The target is a PCI domain-containing protein from Candidatus Lokiarchaeota.

Target sequence: MDTNDFVKDLNDAQELMRNEKYQAALVILGRLKEADKVGDFDYNLTHKLYQLISNSQSLYNQQKVLRAIKIISQEQKSISFLDLKEFVKKKEKVEIDMQILRREVEILILRSLIECKIEGNKIVF

Starting antibody Fv, numbered sequentially along each chain: VH: QVQLQQSGPRLVRPSQTLSLTCAISGDSVTSEGIEWSWIRQSPSRGLEWLGRTTWYSEWYNKYAVSVESRITVNPDTSRNQFTLQLNSVTPEDTALYYCARNLDDGWSFGALAYWGQGTLVTVSS VL: QSALTQPASVSGSPGQSITISCTGTSSGGVSMNGLHWYQQHPDKAPKVLLYEVSKRPSGVSSRFSGSKSGNTASLTISGLQAEDQADYHCQSVESNKRTVFGGGTKLTVL

The two are predicted to dock like this:
């Protein structure tokens, strides 16, 4: 894989991200991560790759968490982060680390996609 | 304004583990894409980069070949700091140790803009 | 075994221009586009002078300029002043993503 192919695949992944196809973007980015381990690419491309992986994974997680919270908030006044993690794991088949899960909820609140407060280890609706 | 404050022992015996801490103020160790590095300096070898840790939704570490089998750089999110652990030290590890953070002006990765005050570590019996 | 080579020392008189070179090995895989320069006064940590060959951080004098040609980057200091007496280091990243420093150059202002 040469530099032009690497950049083309990065652009393809970004286009998928613009279309909210984050899992498909992560497939391309995963292949690029392997290529970057052995390739002689510009270091700024390595950072761009990792930024896109991080952003795609975060946005993918947010889609899953948002769906879960919409269900939970209709049935409960609050939920702990531990219980939210287990609910997302069961319902969406995704295991999100507790620290990352808290971050994703904070971002969803900042984006005004959910209306809740974080109080300690709980989310209050 | 980012500041890096170092702490740790100044004298370590051969075969022991050297542990140094870099406390961060004005920034977060989990700031996306920021490189947290350890560098040492000696009259015989000049500046020698030892390793770094970088947060992109997970920790990415890279270490210098010369110390790769003995070094760990550990972030500590709860204390907002990162540590150097260098095992099995010898007198050749005697040096002035610095922690450093990269420049966050756009995509200028690898440039080390913020440095701790330095810790002179002597490895001697 | 540094992939970046600098002269051990350079000297100049106040008001002159001097140039410090930093050369990558022909086989090293060192990024010359991603090369940075540091100034270090005695008993102080290094300070970024230039990044990505020629870019200056806020607060760095325009007397410091950088260029590259082939496998050699150059730091030029114009209008040399007494406070420019220091050690100067170049730094980049190898193809294996490891950081490397040059051996350093001691600048003496006569």
């Amino acid at each position: 894989m040469d530099t032009n192919d690497f950049v083309k695949d990065l652009n393809d992944a970004q286009e998928l991200m613009r279309n909210e196809k984050y899992q498909a973007a992560l497939v391309i980015l995963g292949r690029l991560k392997e290529a970057d381990k052995v390739g002689d690419f510009d270091y700024n491309l390595t950072h761009k790759l990792y930024q896109l992986i991080s952003n795609s994974q975060s946005l993918y997680n947010q889609q899953k968490v948002l769906r879960a919270i919409k269900i939970i908030s209709q049935e409960q006044k609050s939920i702990s982060f531990l219980d939210l993690k287990e609910f997302v794991k069961k319902k969406e088949k995704v295991e999100i680390d507790m620290q990352i899960l808290r971050r994703e909820v904070e971002i969803l609140i900042l984006r005004s996609l959910i209306e809740c407060k974080i109080e300690g280890n709980k989310i209050v609706f | 304004q980012v500041q890096l404050q170092q702490s740790g022992p100044r004298l370590v015996r051969p075969s022991q583990t050297l542990s140094l801490t870099c406390a961060i103020s004005g920034d977060s160790v989990t700031s996306e894409g920021i490189e947290w590095s350890w560098i040492r300096q000696s009259p015989s070898r000049g500046l020698e980069w030892l390793g770094r840790t970088t947060w992109y939704s997970e920790w990415y570490n890279k270490y210098a070949v010369s110390v790769e089998s003995r070094i760990t750089v550990n972030p500590d999110t709860s204390r907002n700091q990162f540590t150097l652990q260098l095992n099995s030290v010898t007198p050749e590890d005697t040096a002035l140790y610095y922690c450093a953070r990269n420049l966050d002006d756009g995509w200028s990765f690898g440039a080390l803009a913020y440095w701790g005050q330095g810790t002179l570590v002597t490895v001697s019996s | 075994q540094s992939a970046l080579t600098q002269p051990a020392s350079v000297s100049g008189s106040p008001g002159q221009s001097i140039t410090i070179s930093c050369t990558g090995t022909s086989s090293g895989g060192v990024s010359m586009n991603g090369l940075h320069w540091y100034q270090q006064h005695p008993d102080k940590a290094p300070k970024v002078l230039l990044y990505e060959v020629s870019k200056r951080p806020s607060g760095v004098s325009s007397r410091f300029s950088g260029s590259k040609s082939g496998n050699t980057a150059s730091l030029t200091i114009s209008g040399l002043q007494a406070e420019d007496q220091a050690d100067y280091h170049c730094q980049s990243v190898e193809s294996n993503k490891r950081t490397v420093f040059g051996g350093g150059t001691k600048l003496t202002v006569l």

Every structure and binding outcome here comes from computation, and none has been measured.

## Candidate 1: heavy 56 and 110, light 93

The replacements are heavy Y56->H/heavy G110->Y/light V93->Y. Heavy Y56 hydrogen-bonds to target H47 and rests against H47, Y50 and Q51. Heavy G110 grazes target Y43, and light V93 sits against it.

The thing to know about this trio is that it greatly weakens the predicted interaction. No reliable bound structure emerges, and the blame cannot be divided among the three. The starting sequence remains the working design, the best so far.

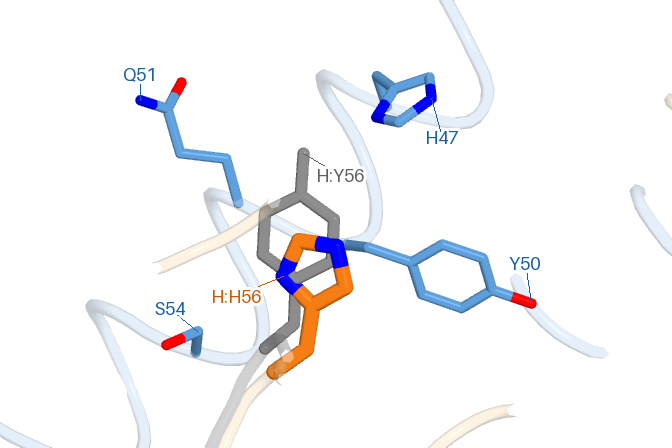
Heavy Y56->H overlaid on the earlier pose near target H47, Y50, Q51 and S54, with the old side chain gray, the new one orange and target residues blue. Throughout, dashed lines are the polar contacts of just the one model drawn; the text goes by what most predictions agree on, which may be fewer bonds.

## Candidate 2: light 95

Light S95->D changes a CDR-L3 serine that lies against target D40.

This variant's predicted grip is far looser than before, and its placement on the target is uncertain. Repulsion is the likely cause, since the replacement would put one negative charge beside another. The serine stays.

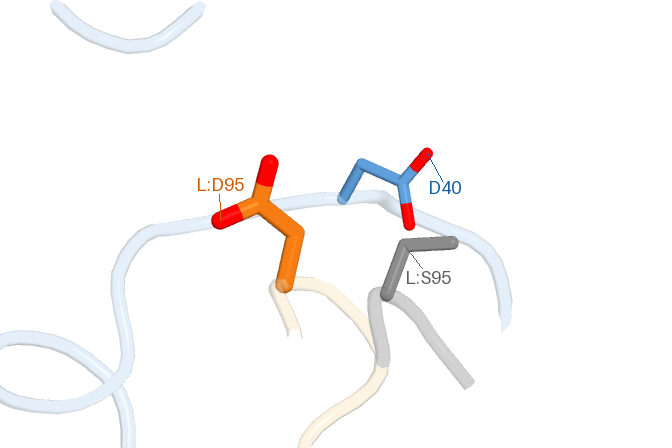
Light S95->D beside target D40.

## Candidate 3: heavy 32 and 107, light 93

This candidate combines heavy E32->R/heavy W107->F/light V93->L. Heavy E32 hydrogen-bonds to target S54 and forms a salt bridge with R103. Heavy W107 brushes target N44, while light V93 contacts target Y43.

Predicted binding deteriorates sharply, leaving no dependable pose. An arginine facing target R103 could be repelled, but this combination isolates none of its replacements. The working design is unchanged.

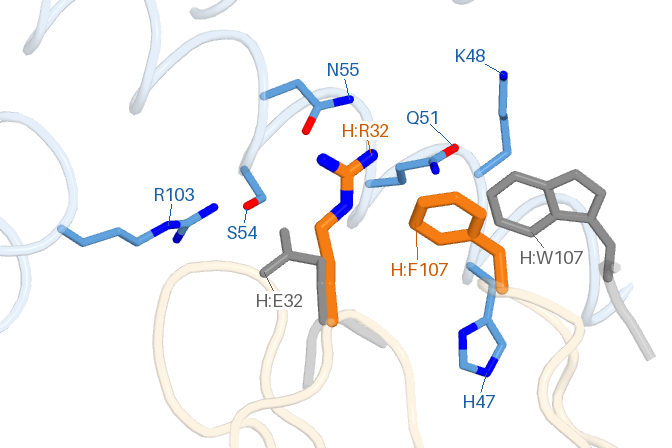
Heavy E32->R/W107->F overlaid on the earlier pose, with target H47, K48, Q51, S54, N55 and R103.

## Candidate 4: light 93

Light V93->K puts lysine in place of the CDR-L3 valine that leans on target Y43.

Carrying it, the modelled complex appears much less stable than the working design, and its geometry is unresolved. Lysine probably brings a charge into a sheltered spot that suits a nonpolar group. The valine is retained.

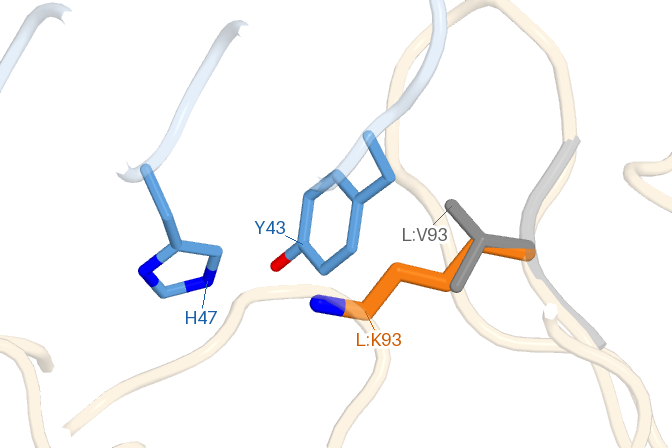
Light V93->K superimposed on the earlier pose, with target Y43 and H47.

## Candidate 5: heavy 107 to 109

Heavy W107->N/S108->T/F109->G rewrites part of CDR-H3. Heavy W107 only skims target N44, heavy S108 has no lasting contact, and heavy F109 lies against target Y43 and H47.

I'd call this set a winner for predicted binding, and it becomes the working design. Heavy N107 and T108 lightly touch target N44, and heavy G109 grazes target Y43, N44 and H47. These faint contacts do not explain the gain. Shedding bulky rings may let the loop settle more comfortably, though no single replacement can take the credit.

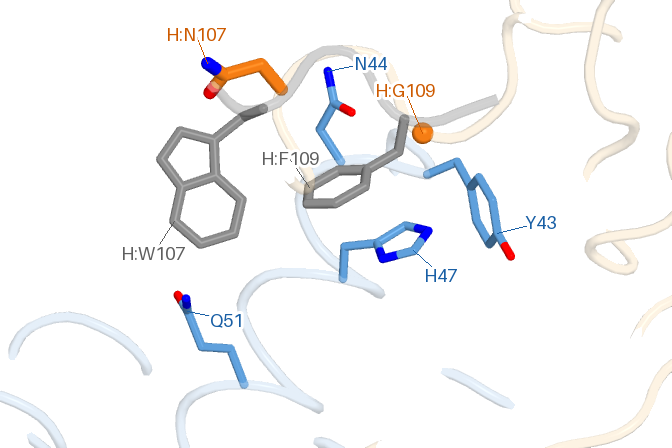
Heavy W107->N/F109->G with target Y43, N44, H47 and Q51.

## Candidate 6: heavy 106

Heavy G106->T adds a branched side chain where CDR-H3 just reaches target H47.

In short, predicted binding moves neither up nor down. The threonine finds no steady partner, while light K97 trades a hydrogen bond to the backbone of target F41 for one to that of D36. The exchange looks roughly even, and the working design keeps glycine.

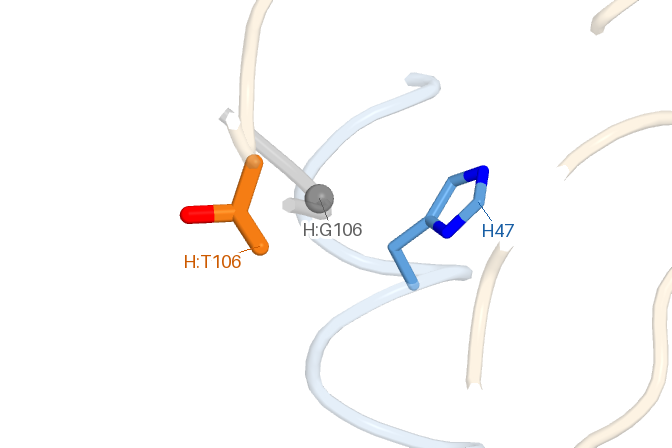
Heavy G106->T near target H47.

## Candidate 7: heavy 56

Heavy Y56->G removes the CDR-H2 side chain that hydrogen-bonds to target H47 and spans H47, Y50 and Q51.

The point to take from this replacement is that it severely weakens the computed interaction. No trustworthy pose results. Glycine offers neither a broad ring nor a hydroxyl, so it presumably leaves this stretch of target helix unsupported. The tyrosine stays.

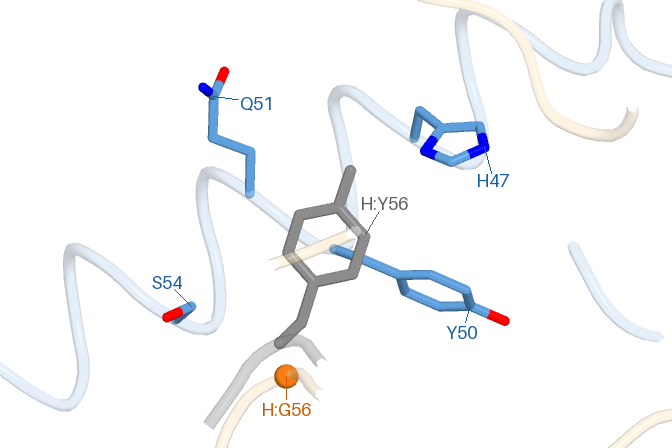
Heavy Y56->G laid over the earlier pose, with target H47, Y50, Q51 and S54.

## Candidate 8: heavy 32

Heavy E32->Y changes a CDR-H1 glutamate that, in the working design, hydrogen-bonds to target S54.

The variant's hold on the target is predicted to be much looser, with no clear bound arrangement. Tyrosine can also form hydrogen bonds, but it may be too bulky here, and it gives up a negative charge near target R103. The glutamate is kept.

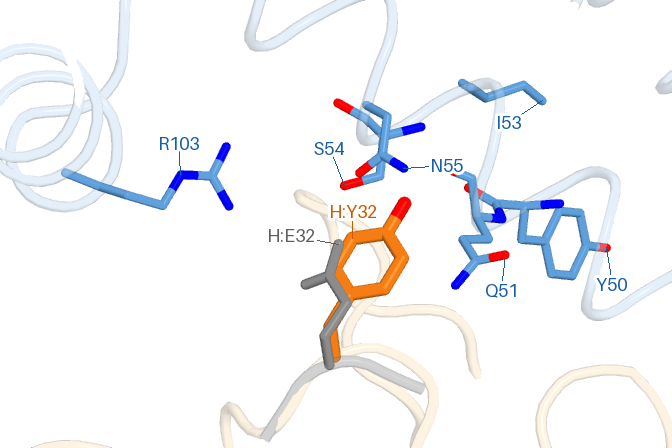
Heavy E32->Y overlaid on the earlier pose, with target Y50, Q51, I53, S54, N55 and R103.

## Candidate 9: heavy 60

Heavy Y60->D replaces a CDR-H2 tyrosine that hydrogen-bonds to target K33 and nestles against K33 and Y50.

Modelled binding falls off steeply, and the antibody cannot be placed with confidence. Aspartate might seem a natural partner for lysine, but it is short and probably cannot make up for the ring's packing surface. The candidate is dropped.

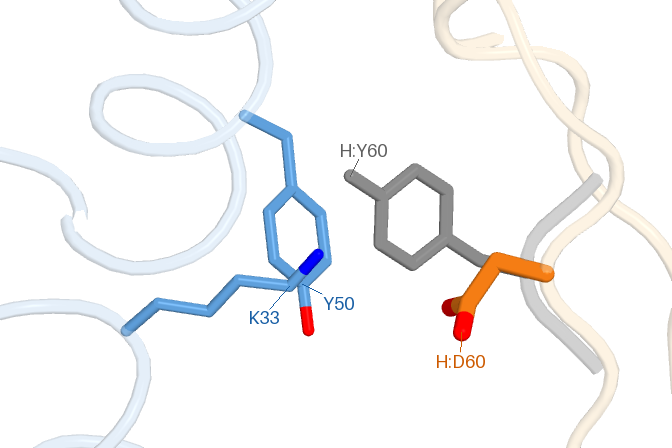
Heavy Y60->D superimposed on the earlier pose, with target K33 and Y50.

## Candidate 10: heavy 33

Heavy G33->N introduces an amide side chain where CDR-H1 makes glancing contact with target H47.

With this replacement, the predicted complex looks far less stable than the working design. There is no reliable structure to inspect, but space may be tight, or the loop may need a backbone shape that favors glycine. Glycine remains.

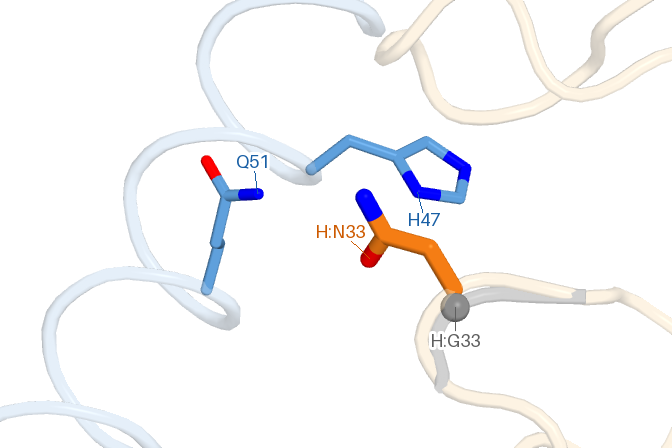
Heavy G33->N laid over the earlier pose, with target H47 and Q51.

## Candidate 11: light 34

Light G34->Y places a ring at a CDR-L1 position that has no consistent contact with the target.

I'd call this a big winner for predicted binding, and it joins the working design. The tyrosine hydrogen-bonds to target D42 and N44 and packs against D42, Y43 and N44. It likely fills vacant space where a target loop runs into a helix. Heavy R52 loses its hydrogen bond to target Y43, a cost the new contacts apparently outweigh.

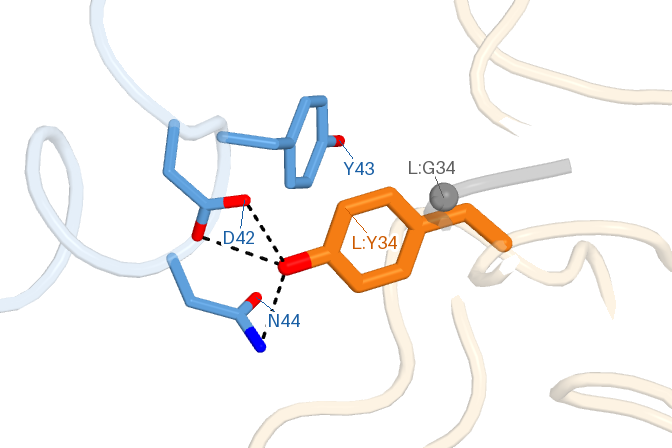
Light G34->Y with target D42, Y43 and N44.

## Candidate 12: heavy 107

Heavy N107->W restores the starting tryptophan in place of an asparagine that now rests against target N44.

The net effect on predicted binding is essentially none. Tryptophan reaches target N44, H47, K48 and Q51, yet the wider footprint brings no advantage, for reasons the contacts do not reveal. The working design keeps asparagine.

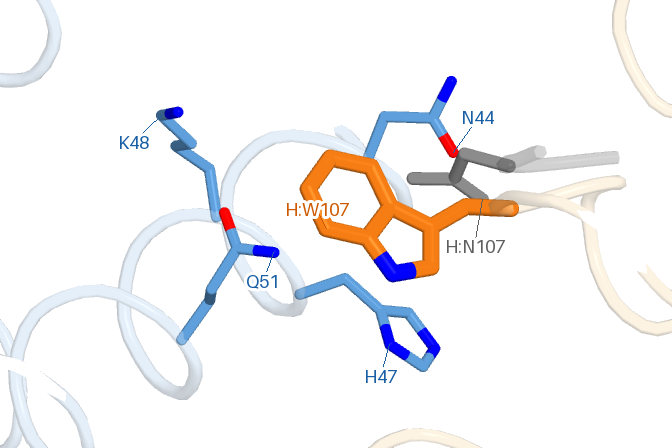
Heavy N107->W with target N44, H47, K48 and Q51.

## Candidate 13: heavy 56

Heavy Y56->P substitutes proline for the tyrosine that covers target H47, Y50 and Q51 and hydrogen-bonds to H47.

What matters about this replacement is that it drastically weakens the predicted interaction, and no credible pose remains. Proline may distort the loop, but glycine also fares badly here, so loss of the tyrosine's contacts is the simpler inference. The tyrosine is retained.

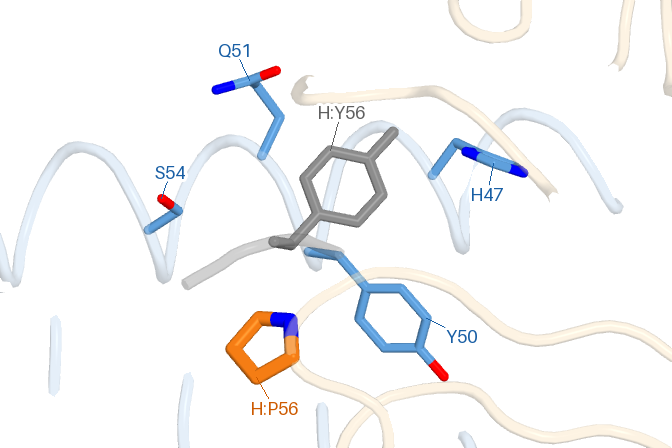
Heavy Y56->P overlaid on the earlier pose, with target H47, Y50, Q51 and S54.

## Candidate 14: heavy 52

Heavy R52->I changes a CDR-H2 arginine that by now only brushes target Y43.

This variant's computed grip is looser than before, so arginine stays. Isoleucine makes no sustained target contact, although the backbone of heavy G110 gains a hydrogen bond to target Y43. The contacts hardly account for the decline; the arginine may help position neighboring binder residues.

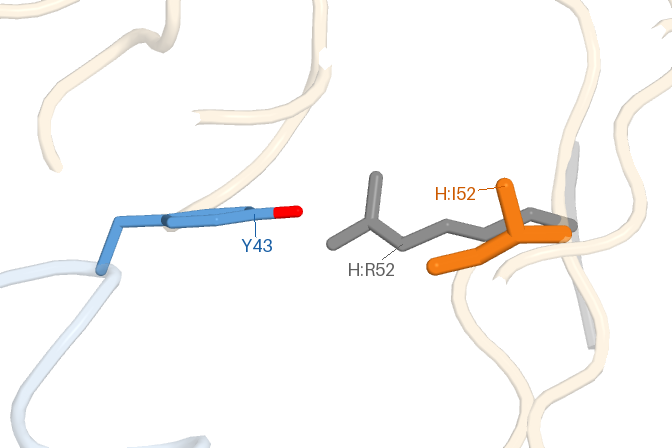
Heavy R52->I near target Y43.

## Candidate 15: heavy 32 and 107, light 34

Here the replacements are heavy E32->Y/heavy N107->Q/light Y34->F. Heavy E32 hydrogen-bonds to target S54, and heavy N107 sits against target N44. Light Y34 lies along target D42, Y43 and N44, hydrogen-bonding to D42 and N44.

Predicted binding deteriorates greatly, with no settled pose, and the set is dropped. Heavy E32->Y, damaging alone in candidate 8, could be enough to explain this. Removing the light Y34 hydroxyl may add to the loss, but that is not tested separately.

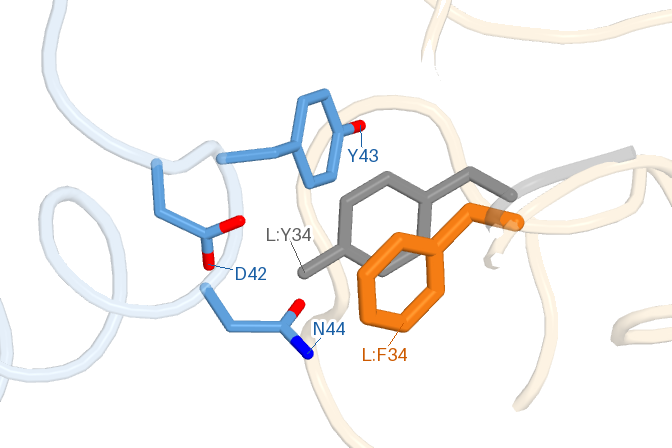
Light Y34->F superimposed on the earlier pose, with target D42, Y43 and N44.

## Candidate 16: light 93

Light V93->L lengthens the nonpolar side chain resting on target Y43.

Carrying leucine, the modelled complex appears more stable than the working design, and the replacement is adopted. Leucine still contacts target Y43, while the heavy G110 backbone gains a hydrogen bond to that tyrosine and heavy S57 now packs against target S54. The larger group may subtly reseat the interface. Its presence in candidate 3 shows how a combination can hide a replacement that helps in another setting.

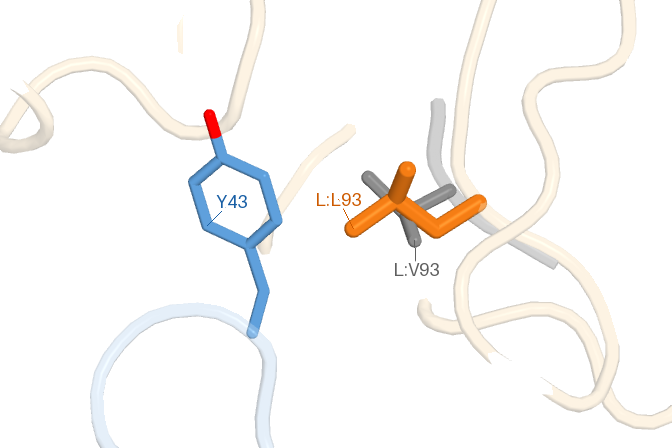
Light V93->L beside target Y43.

## The resulting design

Candidate 16 is the best overall, with predicted binding far better than the start. It carries heavy W107->N/S108->T/F109->G and light G34->Y/V93->L.

Final sequence: VH: QVQLQQSGPRLVRPSQTLSLTCAISGDSVTSEGIEWSWIRQSPSRGLEWLGRTTWYSEWYNKYAVSVESRITVNPDTSRNQFTLQLNSVTPEDTALYYCARNLDDGNTGGALAYWGQGTLVTVSS VL: QSALTQPASVSGSPGQSITISCTGTSSGGVSMNYLHWYQQHPDKAPKVLLYEVSKRPSGVSSRFSGSKSGNTASLTISGLQAEDQADYHCQSLESNKRTVFGGGTKLTVL

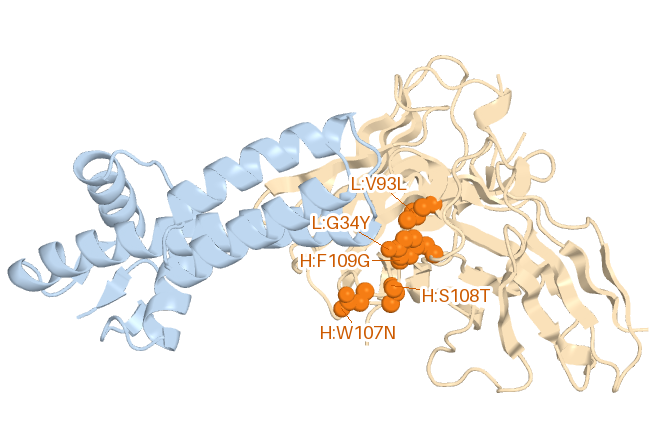
The whole final complex, with the target pale blue, the binder pale orange and side chains that differ from the start as orange spheres.

## What the predictions favor

The predictions favor surrounding target Y43 and its neighbors, with tyrosine at light 34, nonpolar leucine at light 93 and a backbone hydrogen bond from heavy G110. Heavy E35 hydrogen-bonds to target Y43 and H47, and light K97 engages target D36, F41, Y43 and T46, though neither is varied here.

Along the target helices, the preferred side chains are tyrosine at heavy 56 against target H47, Y50 and Q51, tyrosine at heavy 60 against target K33 and Y50, and glutamate at heavy 32 for target S54. Heavy S57 and E58, also unvaried, add polar links. Glycine at heavy 33 and arginine at heavy 52 are worth keeping despite their sparse contacts, whereas heavy 106 and 107 tolerate the alternatives tried singly.

For predicted binding, avoid stripping the CDR-H2 tyrosines of their rings, enlarging heavy 32 or 33, placing an acid beside target D40, or putting lysine at light 93.